# Minibinder mutations against a bacterial HTH arsR-type domain-containing protein

The target is a bacterial HTH arsR-type domain-containing protein.

Target sequence: MLCELHADMCKIFSHPVRLRILGALRDGEECVKEIARKLGVGFGTVSPHLLMMKRRGVLLSRKDANRIYYRLAAPRMLEAFDLIRDILSERIRKQAQIVGGTRS

Starting binder sequence: QLEKILESGDPKEEFEKVFDEAEEKYDIADEYMEIMESFYDKNGLDPFEPEHQQYFYSLLANFLKSALKNEISEEEFREALKEIAQ

Predicted complex (target, then binder):
């Protein structure tokens, strides 16, 4: 059961658009229009991801006047992604170092 | 219903064009999110299932296209959008 819940959570983060949504929300909440603009995608592309992430409890929303703002339900989730990103960045730096040294 | 879906090419592309026009006039992006959520929840649909996406986009694109062409009021536009979600 816990492994299934964990795998389901990982599926939420196994899509580039959803990872970019997390990045757009790093510094706080954003409305749908700003999220779509930051990602450079149409509403039809971003909206199902926002719905999924909200249904799964990854995102929360609040309404203020005419705006719906989305935010991370658990900002600590970014700590996990930062660790993964650090690992990937180090690998890319090592690969660039090798390529730069041999120049091929 | 399916015949309407096949009428005018790519439903997502039609939706994006018409939505951009409607959004510029009426600022409906937030309302769209509520309607989408209600539509998928009420009908038990998966927003990532291609057939469900095409179904939703076709319904909405046809509605938005008709509503913009007929120059309905903002209140009528919003009210009719809610009917799609029901």
């Amino acid at each position: 059961m816990l492994c299934e819940l964990h795998a389901d959570m990982c599926k939420i983060f196994s899509h580039p658009v959803r990872l970019r949504i997390l990045g757009a929300l790093r510094d706080g909440e954003e409305c749908v229009k700003e999220i779509a603009r930051k990602l450079g995608v149409g509403f039809g592309t971003v909206s199902p991801h926002l719905l999924m992430m909200k249904r799964r409890g990854v995102l929360l929303s609040r309404k203020d006047a005419n705006r719906i703002y989305y935010r991370l339900a658990a900002p600590r989730m970014l700590e996990a992604f930062d660790l993964i990103r650090d690992i990937l960045s180090e690998r890319i730096r090592k690969q660039a170092q090798i390529v730069g040294g041999t120049r091929s | 219903q399916l015949e309407k879906i096949l009428e005018s090419g790519d439903p997502k592309e039609e939706f994006e064009k018409v939505f951009d026009e409607a959004e510029e006039k009426y600022d409906i992006a937030d309302e769209y999110m509520e309607i989408m959520e209600s539509f998928y929840d009420k009908n038990g649909l998966d927003p990532f299932e291609p057939e469900h996406q095409q179904y939703f986009y076709s319904l909405l694109a046809n509605f938005l296209k008709s509503a913009l062409k007929n120059e309905i009021s903002e209140e009528e536009f919003r009210e009719a959008l809610k009917e799609i979600a029901q």

All structures and binding outcomes here are predictions drawn from modeled interfaces, not measurements.

## Trial 1: F48E

Binder loop residue F48 packs against target P48, H49 and M52. Per the model, F48E probably enhances recognition of the target. Glutamate keeps the M52 contact and forms a salt bridge with target R56, which likely outweighs the lost aromatic packing. The variant becomes the parent sequence, the best design so far, on which the next trial builds.

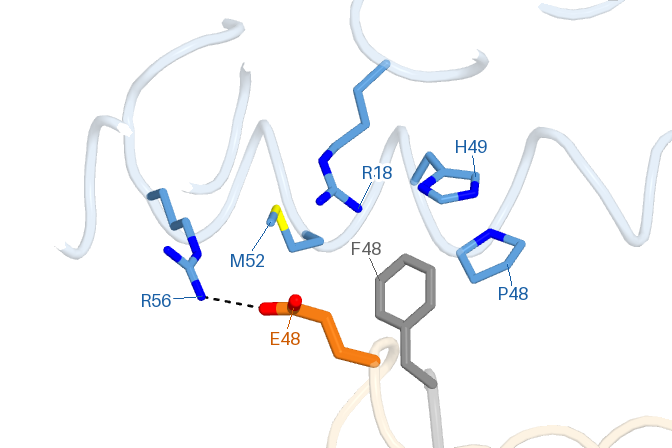
F48E beside target P48, H49, M52 and R56, with the old side chain gray, the new one orange and target residues blue. Here and below, any dashes link polar atoms that lie close in one sampled model; some don't hold up in repeat predictions, and the text doesn't count them.

## Trial 2: E23W+D30N+E34R+E48W

Binder E23, D30, E34 and E48 form salt bridges with target K33, R67, K63 and R56, respectively. Once these mutations are in the sequence, predicted affinity is far lower. The model cannot place the variant reliably. Stripping acids from a site rich in lysine and arginine is a plausible cause, though no mutation is isolated.

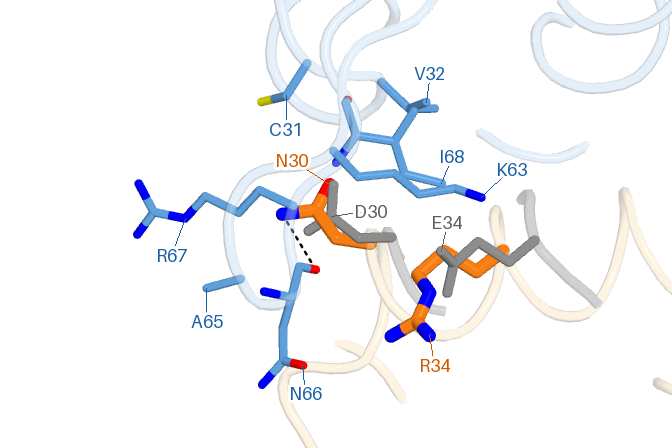
D30N and E34R near target K63, N66, R67 and I68.

## Trial 3: E16L+E23L+Y40F

In binder helix 2, E16 hydrogen-bonds to the backbone of target F43, G44 and T45, and E23 pairs with target K33. In helix 3, Y40 rests on target L51. Assuming the binder acquires these mutations, the modeled complex is less stable.

The new leucines at 16 and 23 touch target G44 and F43, respectively, while F40 stays on L51. Binder D20 takes over some backbone bonding, but probably too little to offset the polar contacts that leucine cannot make.

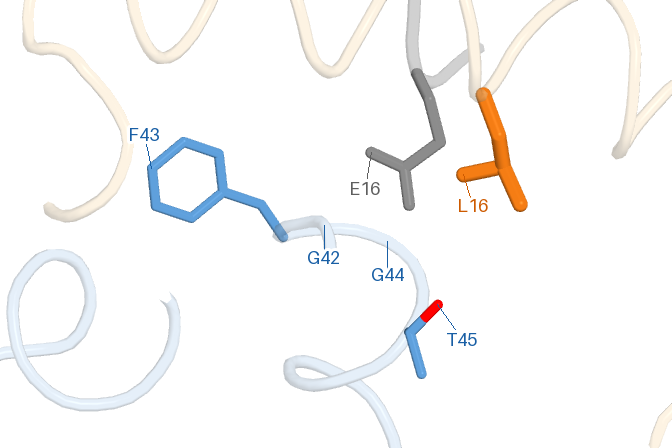
E16L beside target G42, F43, G44 and T45.

## Trial 4: E16K+E34S+E37I

Binder E16 bonds to the target backbone, while E34 and E37 in helix 3 pair with target K63 and K54. Against the parent sequence, this variant is predicted to bind far more weakly. No dependable binding pose emerges. Losing the salt bridges may contribute, as may lysine's inability to accept hydrogen bonds from backbone NH groups.

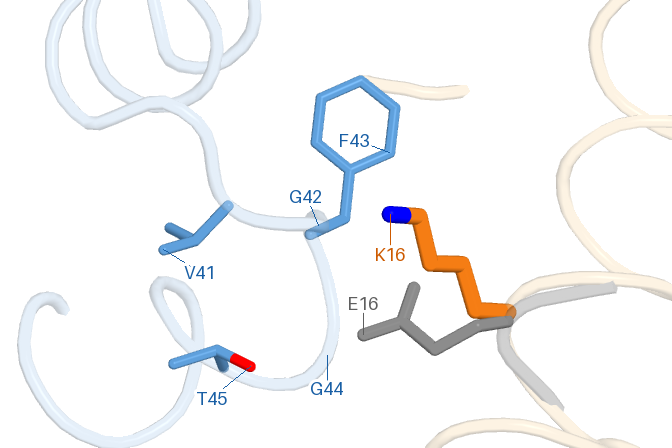
E16K near target G42, F43, G44 and T45.

## Trial 5: E16N+E24K+Y32M+Y40F

Binder E16 bonds to the backbone of target F43 through T45, Y32 grazes target S47, and Y40 packs on target L51. E24 has no lasting target contact. Per the model, the combination probably improves recognition.

N16 retains backbone bonds to F43 and G44, M32 packs against F43, F40 stays on L51, and K24 remains off the interface. Adding hydrophobic packing while preserving polar bonds may explain the gain, but Y40F also appeared in the weaker trial 3 variant, and no mutation can take sole credit. All four enter the parent sequence.

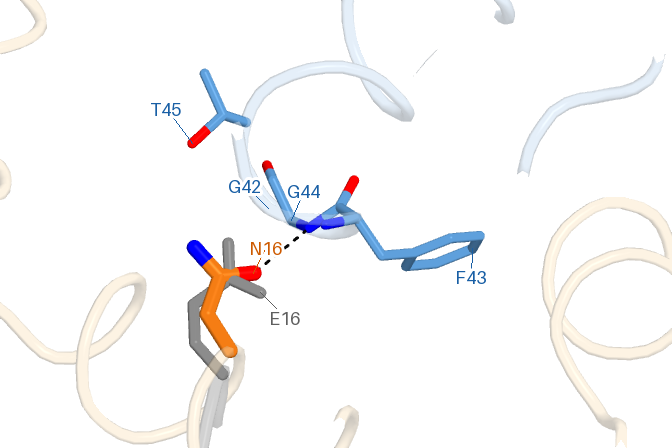
E16N beside target G42, F43, G44 and T45.

## Trial 6: L6Y+D30E+E34T

In binder helix 3, D30 pairs with target R67 and bonds to the backbone of target I68, while E34 pairs with target K63. L6, in helix 1, lies off the interface. With these mutations in place, expected affinity is lower.

Y6 makes no steady contact, and T34 scarcely reaches K63. E30 keeps the backbone bond, but both it and binder D27 lack a salt bridge to R67. The loss of charge pairing probably matters, and suggests that an acid's length counts here.

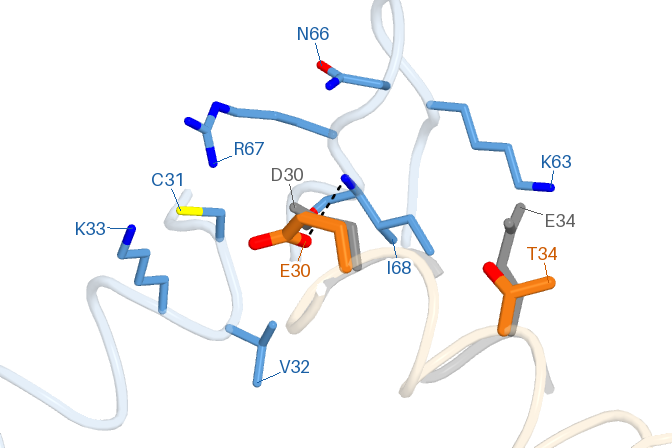
D30E and E34T near target K63, N66, R67 and I68.

## Trial 7: K12F+N16V+D27Y+D41P

Binder K12 rests on target G44, N16 bonds to the target backbone there, and D27 and D41 pair with target R67 and R55. If the binder acquires these mutations, the complex is predicted to be far less stable. Its arrangement is too uncertain to assign contacts. Several polar anchors are removed together, and proline may also distort helix 3.

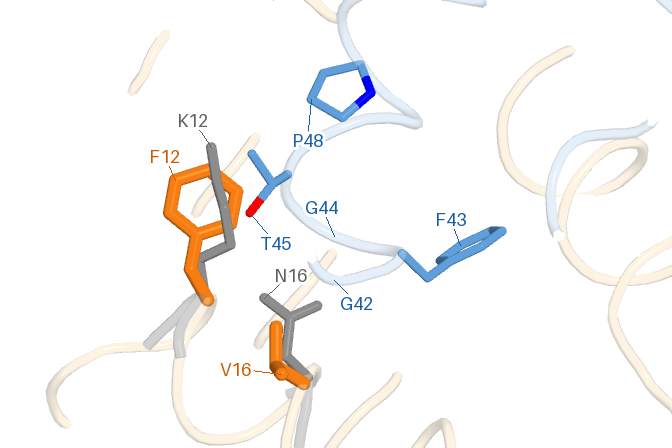
N16V and K12F near target G42, G44 and T45, with the variant laid onto the earlier design's pose.

## Trial 8: K12L+E31D+Q54S

Binder K12, in helix 2, packs against target G44, while E31 and Q54 have no consistent target contact. The variant and the parent sequence are predicted to bind about equally. L12 preserves the packing, and D31 and S54 engage nothing, which likely explains the lack of change. The parent sequence is retained.

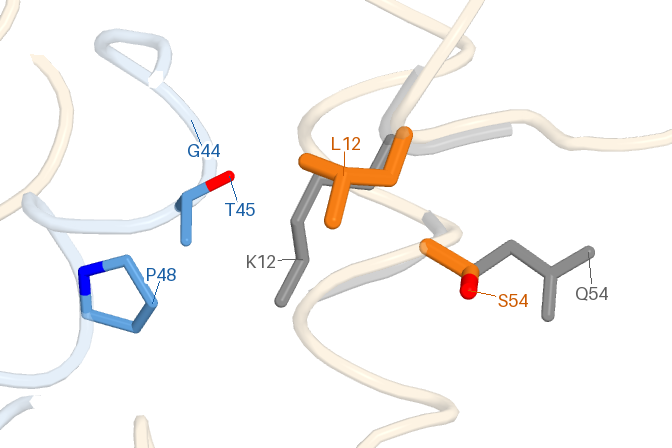
K12L and Q54S with target G44, T45 and P48.

## Trial 9: F15Y+D30E+M32F

Binder F15 packs on target F43 and G44, M32 packs on F43, and D30 pairs with target R67. According to the model, these mutations probably impair recognition.

F32 reaches target F43 and S47, but Y15 loses steady contact and E30 again forms no salt bridge to R67. Binder N16 also loses its backbone bond to F43. The larger side chains may shift helix 2, at a cost that a new pairing of binder D27 with target K33 does not repay.

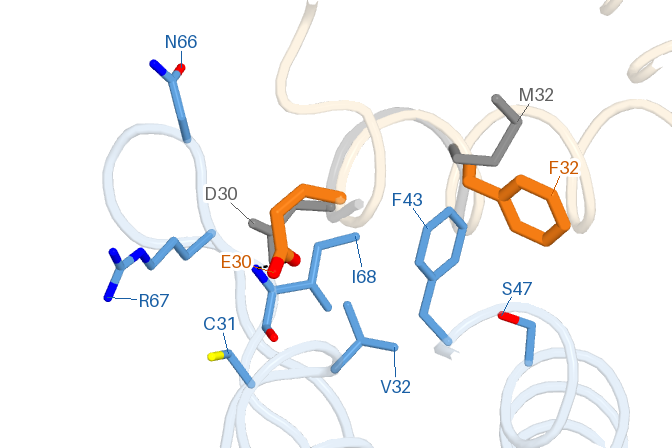
D30E and M32F near target F43, S47, R67 and I68.

## Trial 10: K12L+A61I+E71G

Binder K12 touches target G44, while A61 in helix 4 and E71 in a loop have no steady target contact. Once these mutations are present, predicted affinity is higher.

L12 still packs on G44, and I61 and G71 remain off the interface, so the contacts do not explain the gain. K12L was also part of the neutral trial 8, which hints at an indirect effect of the other mutations on the binder's fold. All three join the parent sequence.

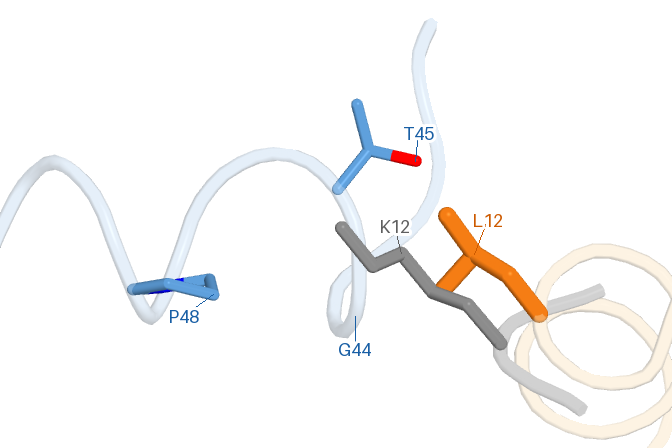
K12L beside target G44, T45 and P48.

## Trial 11: L12N+N16D+D30T+E37M

Binder L12 and N16 contact target G44, while D30 and E37 form salt bridges with target R67 and K54. Assuming the binder takes these mutations, the modeled complex is far less stable.

N12, D16 and T30 all hydrogen-bond to the target backbone, and M37 packs against target L51 and K54. Both salt bridges are gone, however, suggesting that these contacts cannot substitute for charge pairing along helix 3.

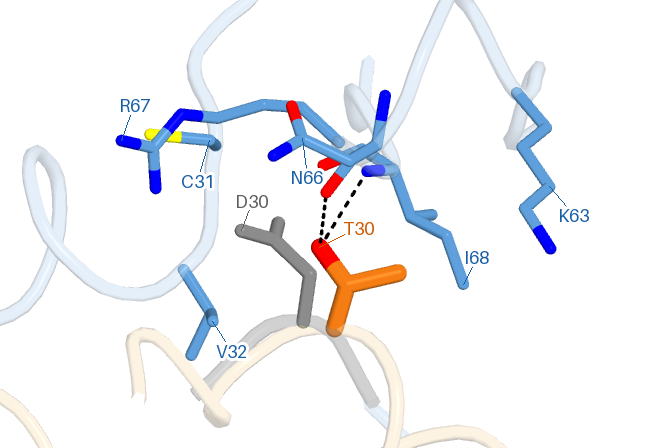
D30T beside target N66, R67 and I68.

## Trial 12: E79R

Binder E79 sits in helix 5 without a steady target contact. Compared with the parent sequence, E79R is expected to bind about the same. R79 is equally uninvolved, so the charge reversal is probably too remote to matter. It is not carried forward.

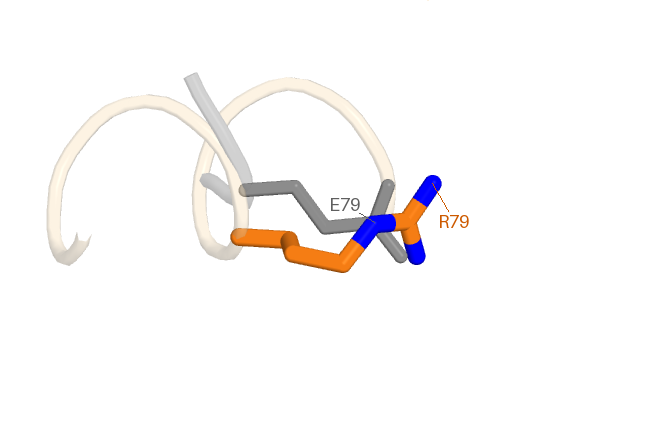
E79R, with no target residue close enough to draw.

## Trial 13: D10L+I28F+N70K

Binder D10 lies in a loop, I28 in helix 3 and N70 in helix 4, none in sustained contact with the target. Per the model, these mutations probably leave recognition intact. The replacements make no steady contacts either, which likely accounts for the result, and the parent sequence stands.

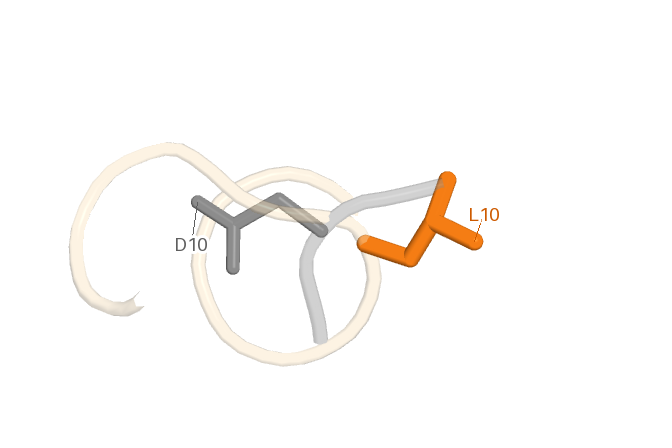
D10L, with no target residue near enough to show.

## Trial 14: D46E

Binder loop residue D46 only brushes target R55. With D46E in the sequence, computed affinity is essentially unchanged. The longer glutamate forms a salt bridge with R55, while binder Y57 loses its hydrogen bond to target S47. These changes may cancel, or the extra bridge may add little because binder D41 already pairs with R55. The mutation is not retained.

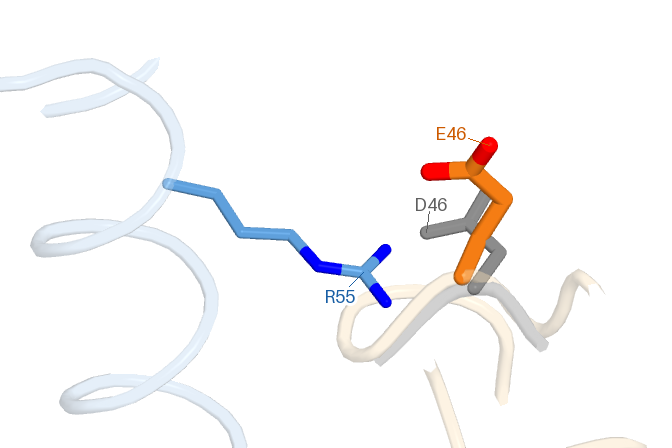
D46E beside target R55.

## Trial 15: E23Y+A29G+P47R

Binder E23 pairs with target K33, A29 packs on target F43, and loop residue P47 lies against target P48, L51, M52 and R55. Should the binder acquire these mutations, the complex is predicted to be far less stable.

Y23 touches K33 without a salt bridge, G29 hardly meets F43, and R47 brings a positive charge close to R55. Binder L45 also loses its backbone bond to R55. Repulsion, lost packing and lost polar contacts could all contribute.

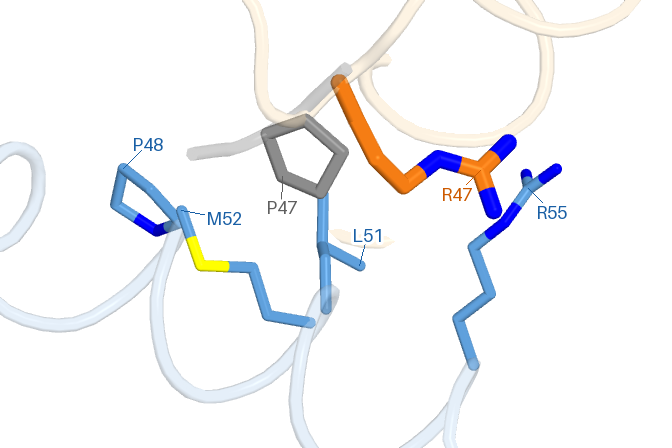
P47R beside target P48, L51, M52 and R55.

## Trial 16: L45N

Binder loop residue L45 hydrogen-bonds to target R55 through its own backbone. Relative to the parent sequence, L45N is predicted to bind more weakly. N45 makes only marginal contact with R55, and the salt bridge from binder D41 to R55 disappears. Since asparagine offers the same backbone atoms, the leucine side chain probably helps hold this loop in position.

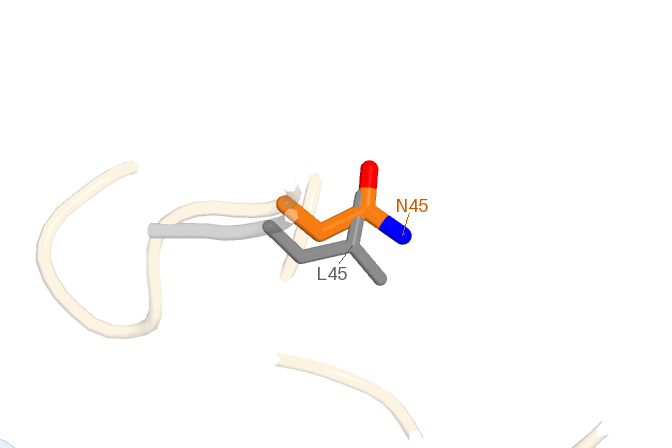
L45N, with no target residue close enough to draw.

## Trial 17: L12F+D27E+M32I+E48D

Binder L12 and M32 pack on target G44 and F43, while loop residues D27 and E48 pair with target R67 and R56. In the model, these mutations probably impair recognition.

F12 and I32 preserve the packing, but E27 loses steady contact, and the shorter D48 pairs with target R18 instead of R56. Although both acids keep their charge, their altered reach may account for the decline.

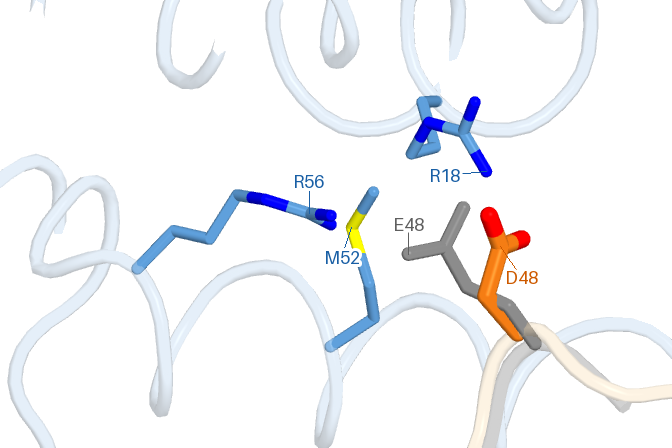
E48D with target R18, M52 and R56.

## Trial 18: S8N

Binder S8, in helix 1, makes no lasting target contact. Once S8N is introduced, predicted affinity stays about the same. N8 also remains off the interface, and a loss of packing between binder E34 and target K63 appears to matter little. The parent sequence is kept.

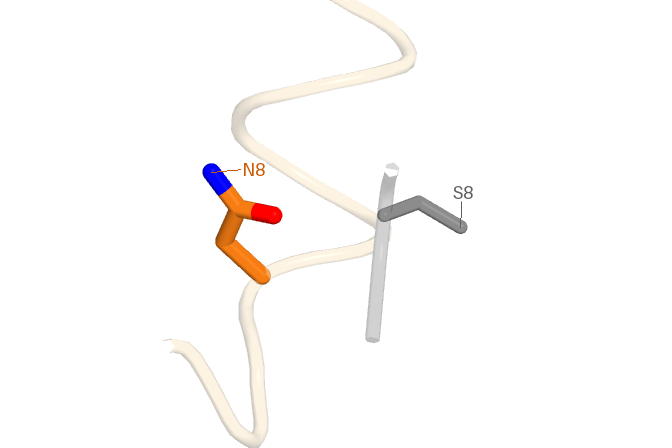
S8N, with the old binder laid onto the new pose and no target residue close enough to draw.

## Trial 19: N16T

Binder N16 packs on target G42 and hydrogen-bonds to target T45 and the backbone of G44. Assuming the binder acquires N16T, the modeled complex is less stable. T16 only grazes G42 and makes neither bond, and binder Y57 loses its bond to target S47. Threonine is polar but probably too short to stand in for asparagine, so N16 stays.

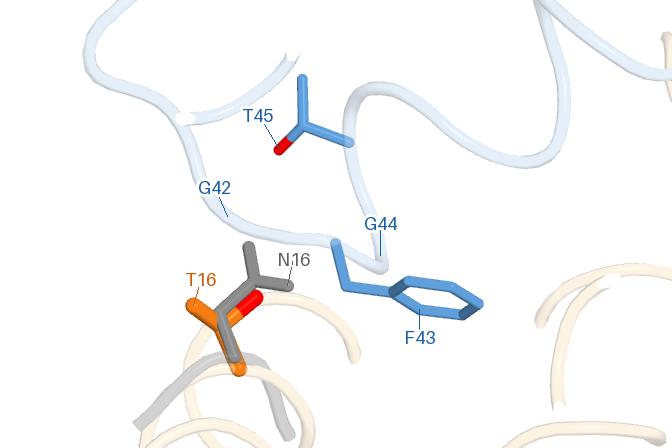
N16T beside target G42, F43, G44 and T45.

## Final design and target preferences

The best design comes from trial 10 and carries K12L+E16N+E24K+Y32M+Y40F+F48E+A61I+E71G. Its interface is modeled with confidence, and it is predicted to bind far better than the starting design.

Final binder sequence: QLEKILESGDPLEEFNKVFDEAEKKYDIADEMMEIMESFFDKNGLDPEEPEHQQYFYSLLINFLKSALKNGISEEEFREALKEIAQ

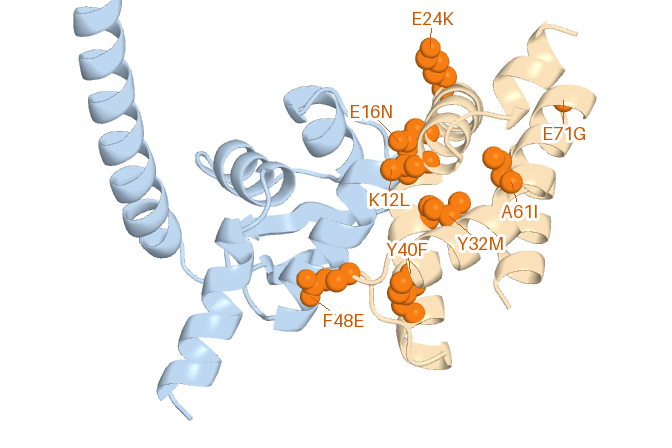
The whole final complex, with the target pale blue, the binder pale orange and side chains that differ from the start as orange spheres.

The predictions favor acids facing the target's basic residues: binder E23 with target K33, D27 and D30 with R67, E34 with K63, E37 with K54, D41 with R55, and E48 with R56. Only E48 is supported by a single-mutation trial. Length seems to count, with aspartate preferred at 27 and 30 and glutamate at 48.

Around target G42 through T45, the model favors a side chain at binder position 16 that can reach and hydrogen-bond to the backbone. Asparagine does so and outperforms threonine, although aspartate's similar bonds do not rescue a variant that has lost salt bridges. Binder L12, F15 and Y57 pack against target G44.

Hydrophobic side chains fill out the predicted interface. Binder F19, A29, M32 and M33 cover target F43, M36 meets target S47 and P48, and F40 and P47 lie against target L51. Leucine at binder position 45 appears to support the loop beside target R55.

The predictions argue against removing paired acids, placing positive charge beside the target's basic residues, or putting short or nonpolar side chains at binder position 16. Mutations away from the interface are mostly neutral in the model, and an added salt bridge does not always improve predicted binding.